Engineer: What surface does this minibinder cover?

Analyst: It lies across helices, strands and loops of a DUF4468 domain-containing protein from Flavobacteriaceae, where aromatic and aliphatic side chains mix with charged ones. All structures and binding effects here are predictions, and experiments might disagree.

Engineer: The target sequence is: MHTLFNTLFFVLIITFYSVNINNKTIVESYIEARNNYDISKIVTLVDSAYQEIYYDGTLEIKDIAHLKQTILFGKEIDSKIKLVSLTSKNNTVTTLEENSNYIDSALGRKLRTFKISYTFKNGKILKQKIEPIKGHKAIVKFNDACWDTFLKFCKKHDINYQSDTMDSDLGRSLKKALGRYVDAKNTIQSNE

The 64-residue starting binder is: MSLIFMLIEYIIARASRNAKRNPKFRSIAERARRLRLMAYFDRPPPDQIRAAAEEILAELEEEE

In silico complex, binder last:
């Protein structure tokens, strides 16, 4: 009787521990796949009802098709996720993730860090809940000023990076315009 | 897609339709496209995005 209860207790602990390790591995694999723009792998890691929701309930990514489009856009500007920390507990994975892309380096913009909660269904990521960290408003203000400087440059030089959709064509067009901005800045610095 | 992002896309589509004929519609479209990029890259608080979008919408409706 005592031995049977102890054995059942250990099995329950091992099962609980294994679920948390599996969820950690799923999120780590997802972030790696995002950084390699591996859409096929990402689709295997997320639930068919996958969504990304901002902390106030605002829907940012509504479904897998929207996720795919966002990844393809991000690929053109070298979007990367740096995993700063990860905690797996109670069928939830919480991370600190730092986001960067070529626009940040080209314009001297500050990187963004978010606290993200991943929830799961049937061993797949069902949802991300996204929360900015303290100080995010100041980063947004600084980055907006960097963007203003770039837009003035584009207007001055008749540079038009345009698309009606946030897709790969926009990403390529924007990267080309950013290249001209960087070249102009380097030329001015060299001539001084 | 959230109502905020649908509103931004609506503004872009409406203003772009008339941008070649009227510089004010071009300016409105450019401001809406900038707001869309900022929302995508920096994720400002959604209330800030909504307020900016509603201001642009009011200008669009006034010019029409």
């Amino acid at each position: 009787m005592h031995t049977l209860f102890n054995t059942l207790f250990f099995v329950l602990i091992i099962t609980f521990y294994s679920v948390n390790i599996n969820n950690k591995t799923i999120v780590e694999s997802y972030i790696e796949a995002r950084n390699n723009y591996d859409i096929s792998k990402i689709v295997t890691l997320v639930d068919s009802a996958y969504q990304e929701i901002y902390y106030d309930g605002t829907l940012e990514i509504k479904d897998i098709a929207h996720l795919k489009q966002t990844i393809l856009f991000g690929k053109e500007i070298d979007s990367k996720i740096k995993l700063v920390s990860l905690t797996s507990k109670n069928n939830t994975v919480t991370t600190l993730e730092e986001n960067s892309n070529y626009i940040d380096s080209a314009l001297g913009r500050k990187l963004r860090t978010f606290k993200i909660s991943y929830t799961f269904k049937n061993g797949k990521i069902l949802k991300q809940k996204i929360e900015p960290i303290k100080g995010h408003k100041a980063i947004v203000k600084f980055n907006d000023a960097c963007w203003d400087t770039f837009l003035k440059f584009c207007k001055k030089h008749d540079i038009n990076y345009q698309s009606d959709t946030m897709d790969s064509d926009l990403g390529r067009s924007l990267k080309k315009a950013l290249g001209r901005y960087v070249d102009a800045k380097n030329t001015i610095q060299s001539n001084e | 897609m959230s109502l905020i992002f649908m509103l931004i896309e609506y503004i872009i589509a409406r203003a772009s339709r008339n941008a070649k004929r009227n510089p004010k519609f071009r300016s409105i479209a450019e401001r809406a496209r900038r707001l869309r990029l900022m929302a995508y890259f920096d994720r400002p608080p959604p209330d800030q995005i909504r307020a900016a979008a509603e201001e642009i919408l009011a200008e669009l409706e006034e010019e029409e």

What does D42A do, at the end of the binder's second helix?

Analyst: D42 forms salt bridges with target R109 and R112, a hydrogen bond to N143 and a backbone hydrogen bond to H136. With alanine, the modelled interface deteriorates sharply. The binder has no reliable placement, probably because a methyl group cannot pair with the arginines.

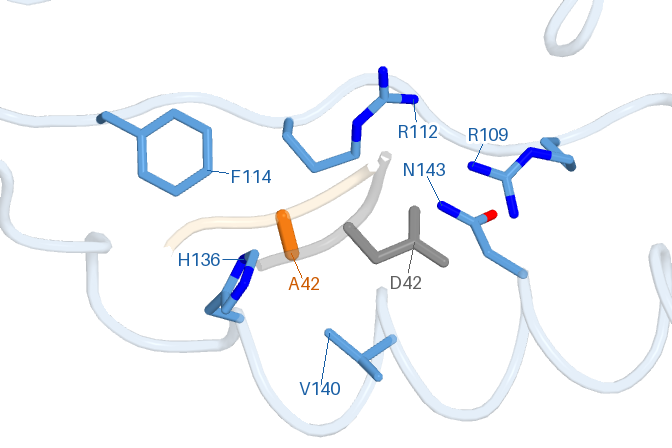
D42A is overlaid on the earlier pose near target R109, R112 and N143, with the old side chain gray, the new one orange and target residues blue. Dashes in these pictures mark polar contacts in a single prediction; only those that persist from model to model count as bonds in the text.

Engineer: And Y40A, on the same helix?

Analyst: Y40 rests against target T70, F73 and M166 and hydrogen-bonds to the T70 backbone. The modelled interface holds about level. Alanine keeps only M166, while binder S2 and F5 reach target L59, which may compensate. The start remains our working design.

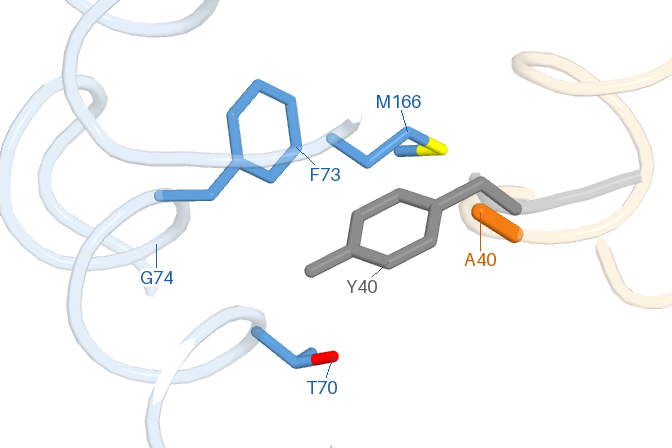
Y40A is shown with target T70, F73 and M166.

Engineer: What about R36I?

Analyst: R36, also on helix 2, hydrogen-bonds to the backbone of target S163 and D164 and touches M166. The swap leaves the modelled interface about as good as before and is not kept. Isoleucine retains M166, suggesting those hydrogen bonds are dispensable.

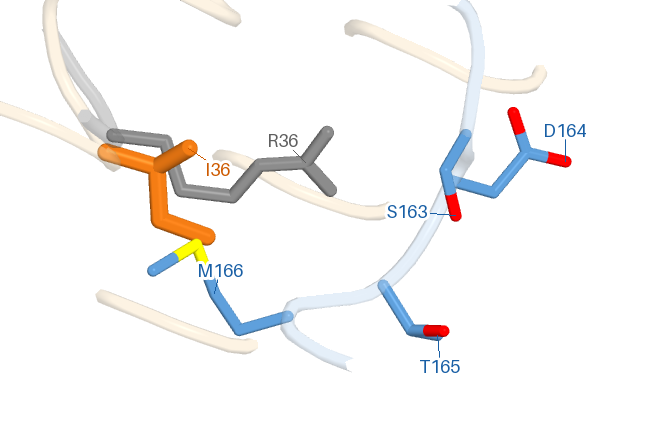
R36I appears beside target S163, D164 and M166.

Engineer: One turn earlier, R33Q?

Analyst: R33 lies against target Q162 and hydrogen-bonds to it. Again the modelled interface is little changed, so arginine stays. Glutamine touches Q162 without the bond, and new contacts from binder I12 and S16 to target D164 may offset the loss.

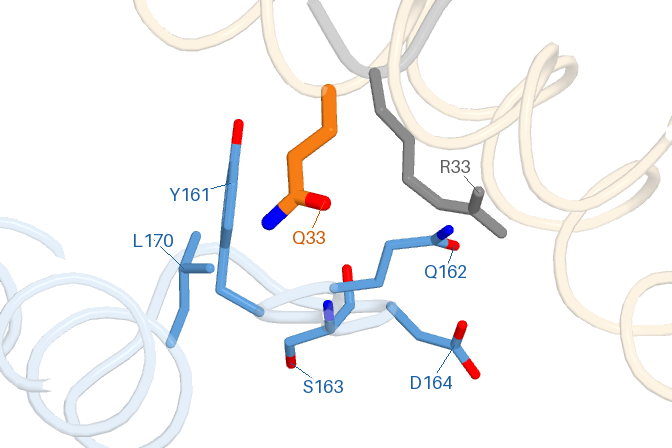
R33Q is shown near target Y161, Q162 and D164.

Engineer: Suppose R34L, F41Y, D42A and R43N come together.

Analyst: Binder R34 pairs with target D144 and D148, and binder F41 nestles among target F73, I77, I103, W147 and L174. D42 holds the target arginines, while R43, in the binder's following loop, pairs with target E52 and E60. The modelled interface deteriorates badly, leaving no dependable pose. D42A alone does similar damage, so the other swaps cannot be judged.

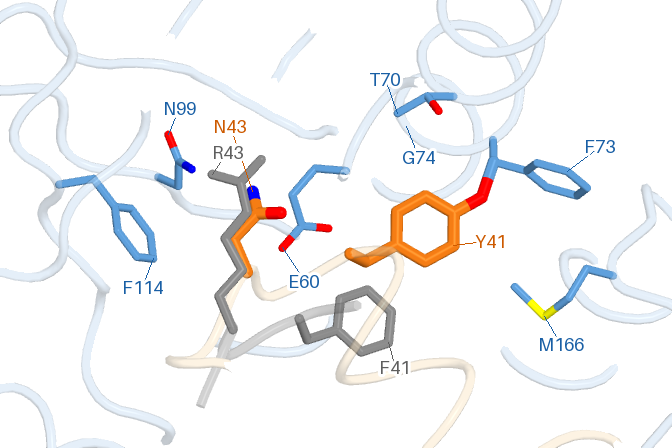
F41Y and R43N appear with target E60, F73 and F114.

Engineer: How about E9K, Y40H, D42A and Q48E?

Analyst: E9, on helix 1, grazes target D164, and Q48, on helix 3, grazes target V140. Y40 covers target T70 and F73, and D42 makes its salt bridges. This variant's modelled interface deteriorates greatly. Its placement is uncertain, and losing the aspartate could again be explanation enough.

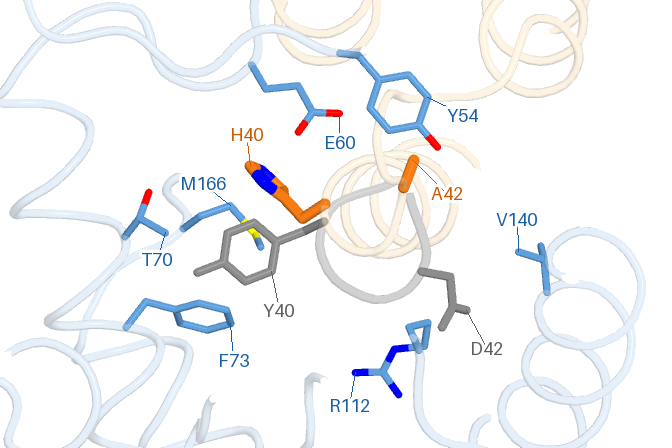
D42A and Y40H are overlaid on the earlier pose near target T70, F73 and R112.

Engineer: What happens with L37K?

Analyst: L37 sits on helix 2 against target M166. The modelled interface deteriorates. No trustworthy pose emerges, but lysine plausibly brings a charge into a spot that suits a nonpolar side chain.

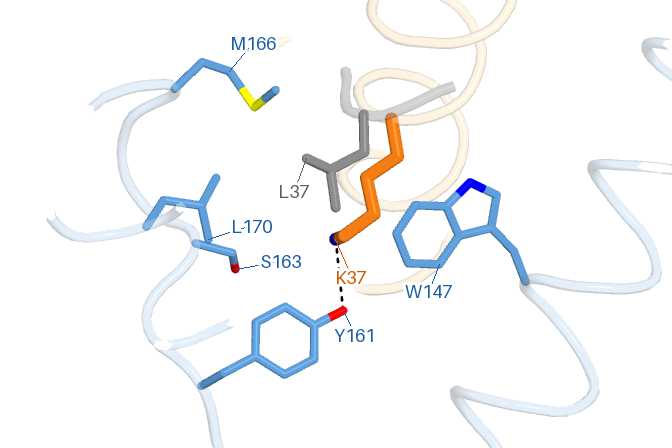
L37K is shown among target W147, M166 and L170.

Engineer: And D42L?

Analyst: This replaces the partner of target R109 and R112 with a hydrocarbon of similar shape. The modelled interface deteriorates, though less than with alanine. The binder's position is unresolved, suggesting that bulk cannot stand in for the carboxylate.

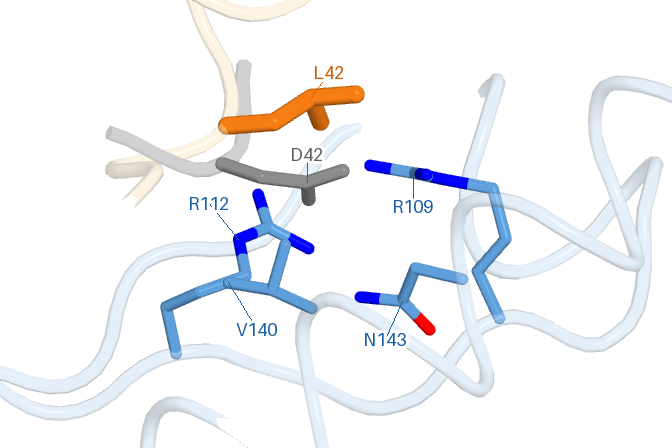
D42L is overlaid on the earlier pose beside target R109, R112 and N143.

Engineer: What about R34T with Y40R?

Analyst: R34 touches target L151 besides pairing with D144 and D148, and binder Y40 lies on target T70, F73 and M166. Together the swaps make the modelled interface deteriorate steeply, with no clear docking. Arginine may sit poorly on that largely nonpolar patch, but neither swap is tested alone.

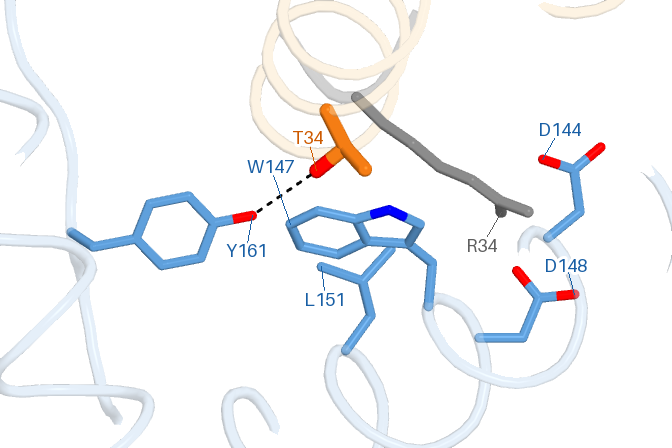
R34T appears with target D144, D148 and L151.

Engineer: What does reversing a charge with R43E do?

Analyst: R43 forms salt bridges with target E52 and E60 and lies along Y54, F114 and I130. The modelled interface deteriorates severely. There is no reliable pose to inspect, but glutamate would likely be repelled by both acids.

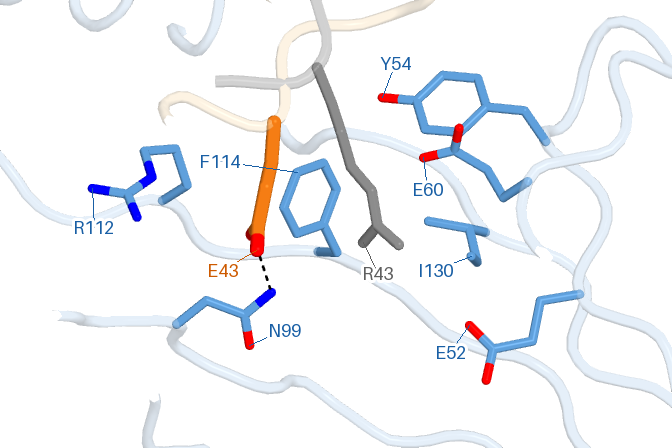
R43E is shown near target E52, Y54, E60 and F114.

Engineer: And F41V?

Analyst: Near the end of helix 2, F41 contacts target F73, I77, I103, W147 and L174, and its backbone bonds to R112. The modelled interface improves greatly, making this the working design. Valine keeps just I103 and the backbone bond, while binder L37 gains target F73 and binder S2 gains target L59. Perhaps the ring crowds the site and a smaller residue lets the helix settle, though the contacts alone do not explain so large a gain.

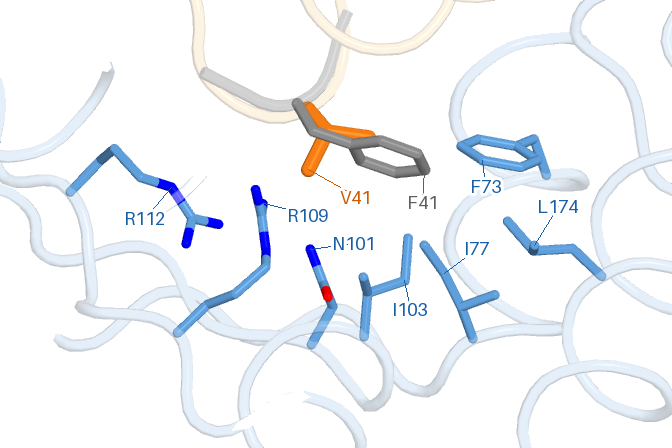
F41V appears among target F73, I103, R112 and L174.

Engineer: On that background, what of S2D, R36I, L37T and D42E?

Analyst: S2, near the binder's N terminus, touches target L59, and R36 bonds to the target backbone at S163 and D164. Binder L37 now meets target F73, W147 and M166, and D42 still holds the arginines. The modelled interface deteriorates heavily and no pose is convincing. Glutamate may be too long despite its charge, or threonine too small and polar, but the causes cannot be separated.

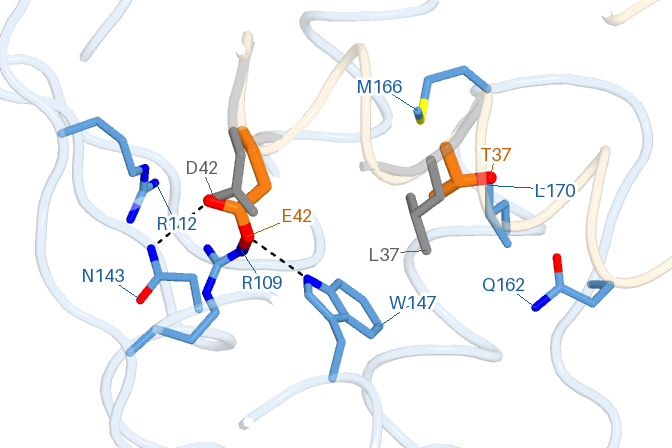
D42E and L37T are shown with target R109, R112, W147 and M166.

Engineer: How does F5L fare, on helix 1?

Analyst: F5 only brushes target L59. The modelled interface neither improves nor deteriorates appreciably, so phenylalanine stays. Leucine skims target E60 and H66, probably too lightly to matter.

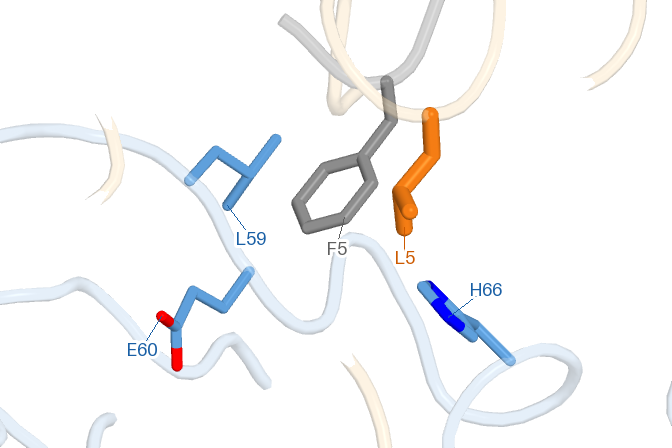
F5L appears near target L59, E60 and H66.

Engineer: What about L37Q, D42Q, R43A and P46R?

Analyst: L37 covers the target's nonpolar patch, D42 and R43 pair with its charges, and P46, starting helix 3, rests on target Y54, D56 and T58. Here the modelled interface deteriorates drastically. The binder cannot be placed with confidence, plausibly because both sets of salt bridges go, though no single swap can be blamed.

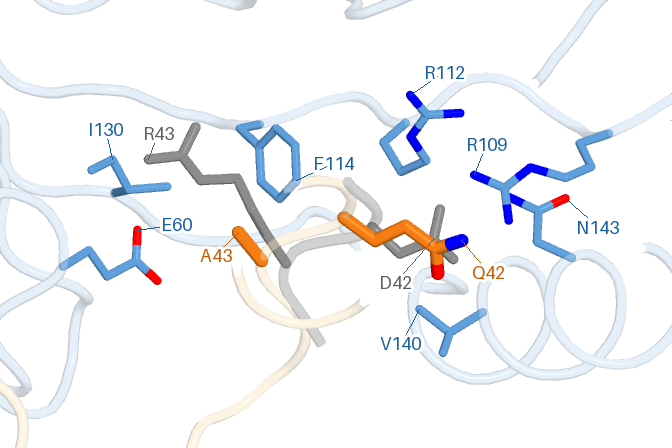
R43A and D42Q are overlaid on the earlier pose near target E60, R109 and R112.

Engineer: And R34N with Q48D?

Analyst: R34 pairs with target D144 and D148 and leans on W147 and L151, while binder Q48 just reaches target K137 and V140. The modelled interface improves, and both swaps join the working design. N34 hydrogen-bonds to target Y161 and Q162, and D48 lightly touches target K137. The new bonds, or an acid near that lysine, may outweigh several losses, including binder D42's bond to target N143. Neither swap can take sole credit.

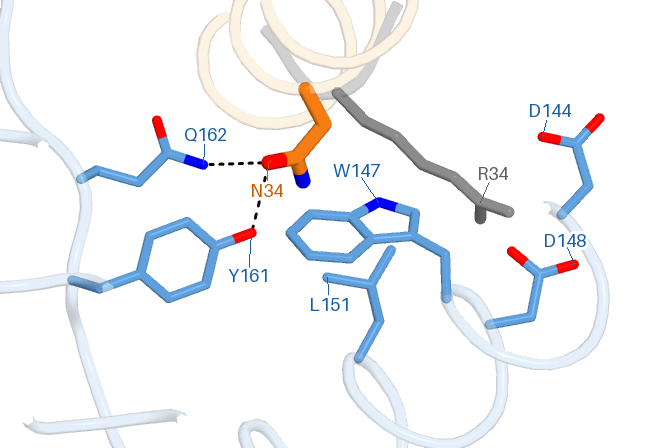
R34N is shown with target D144, D148, Y161 and Q162.

Engineer: What do L3N, N18L, E30D and A58R do?

Analyst: E30, on helix 2, touches target Q162 and makes a backbone hydrogen bond to it. Binder L3 near the N terminus, N18 on helix 1 and A58 on helix 3 have no lasting target contact. The modelled interface improves, so all four are kept. D30 still touches Q162 without the bond, N3 grazes target L59, and L18 and R58 make no steady contact. Binder I4 gains target T58, and binder F5 gains target Y54 and E60. Helix 1 may sit more snugly, but which swap is responsible is unclear.

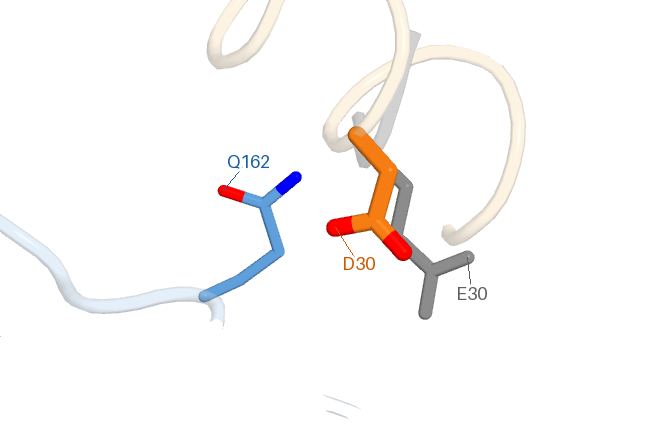
E30D appears beside target Q162.

Engineer: Which design comes out best overall?

Analyst: The one carrying L3N, N18L, E30D, R34N, F41V, Q48D and A58R. Its modelled interface improves greatly on the start and is predicted with confidence. Its sequence is: MSNIFMLIEYIIARASRLAKRNPKFRSIADRARNLRLMAYVDRPPPDDIRAAAEEILRELEEEE

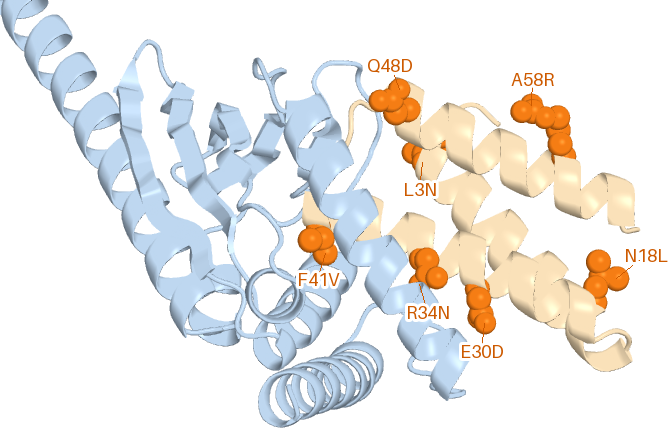
The whole final complex shows the target in pale blue and the binder in pale orange, with side chains that differ from the start as orange spheres.

Engineer: So what does this target want from a binder?

Analyst: The predictions favor adjacent opposite charges where helix 2 ends: aspartate at binder position 42 for target R109 and R112, and arginine at binder position 43 for target E52 and E60. Beside them, they favor leucine at 37 against target F73 and W147, and compact valine over phenylalanine at 41.

Asparagine at 34, bonding to target Y161 and Q162, is favored together with aspartate at 48, which pairs with target K137 in the final model. Binder P46 rests on target Y54 and D56, though it is never varied alone. Binder positions 5, 33, 36 and 40 each tolerate the single swap tried.

The predictions argue against a nonpolar residue at 42, an acid at 43 and lysine at 37. They also caution against assuming that a larger side chain with more contacts fits better.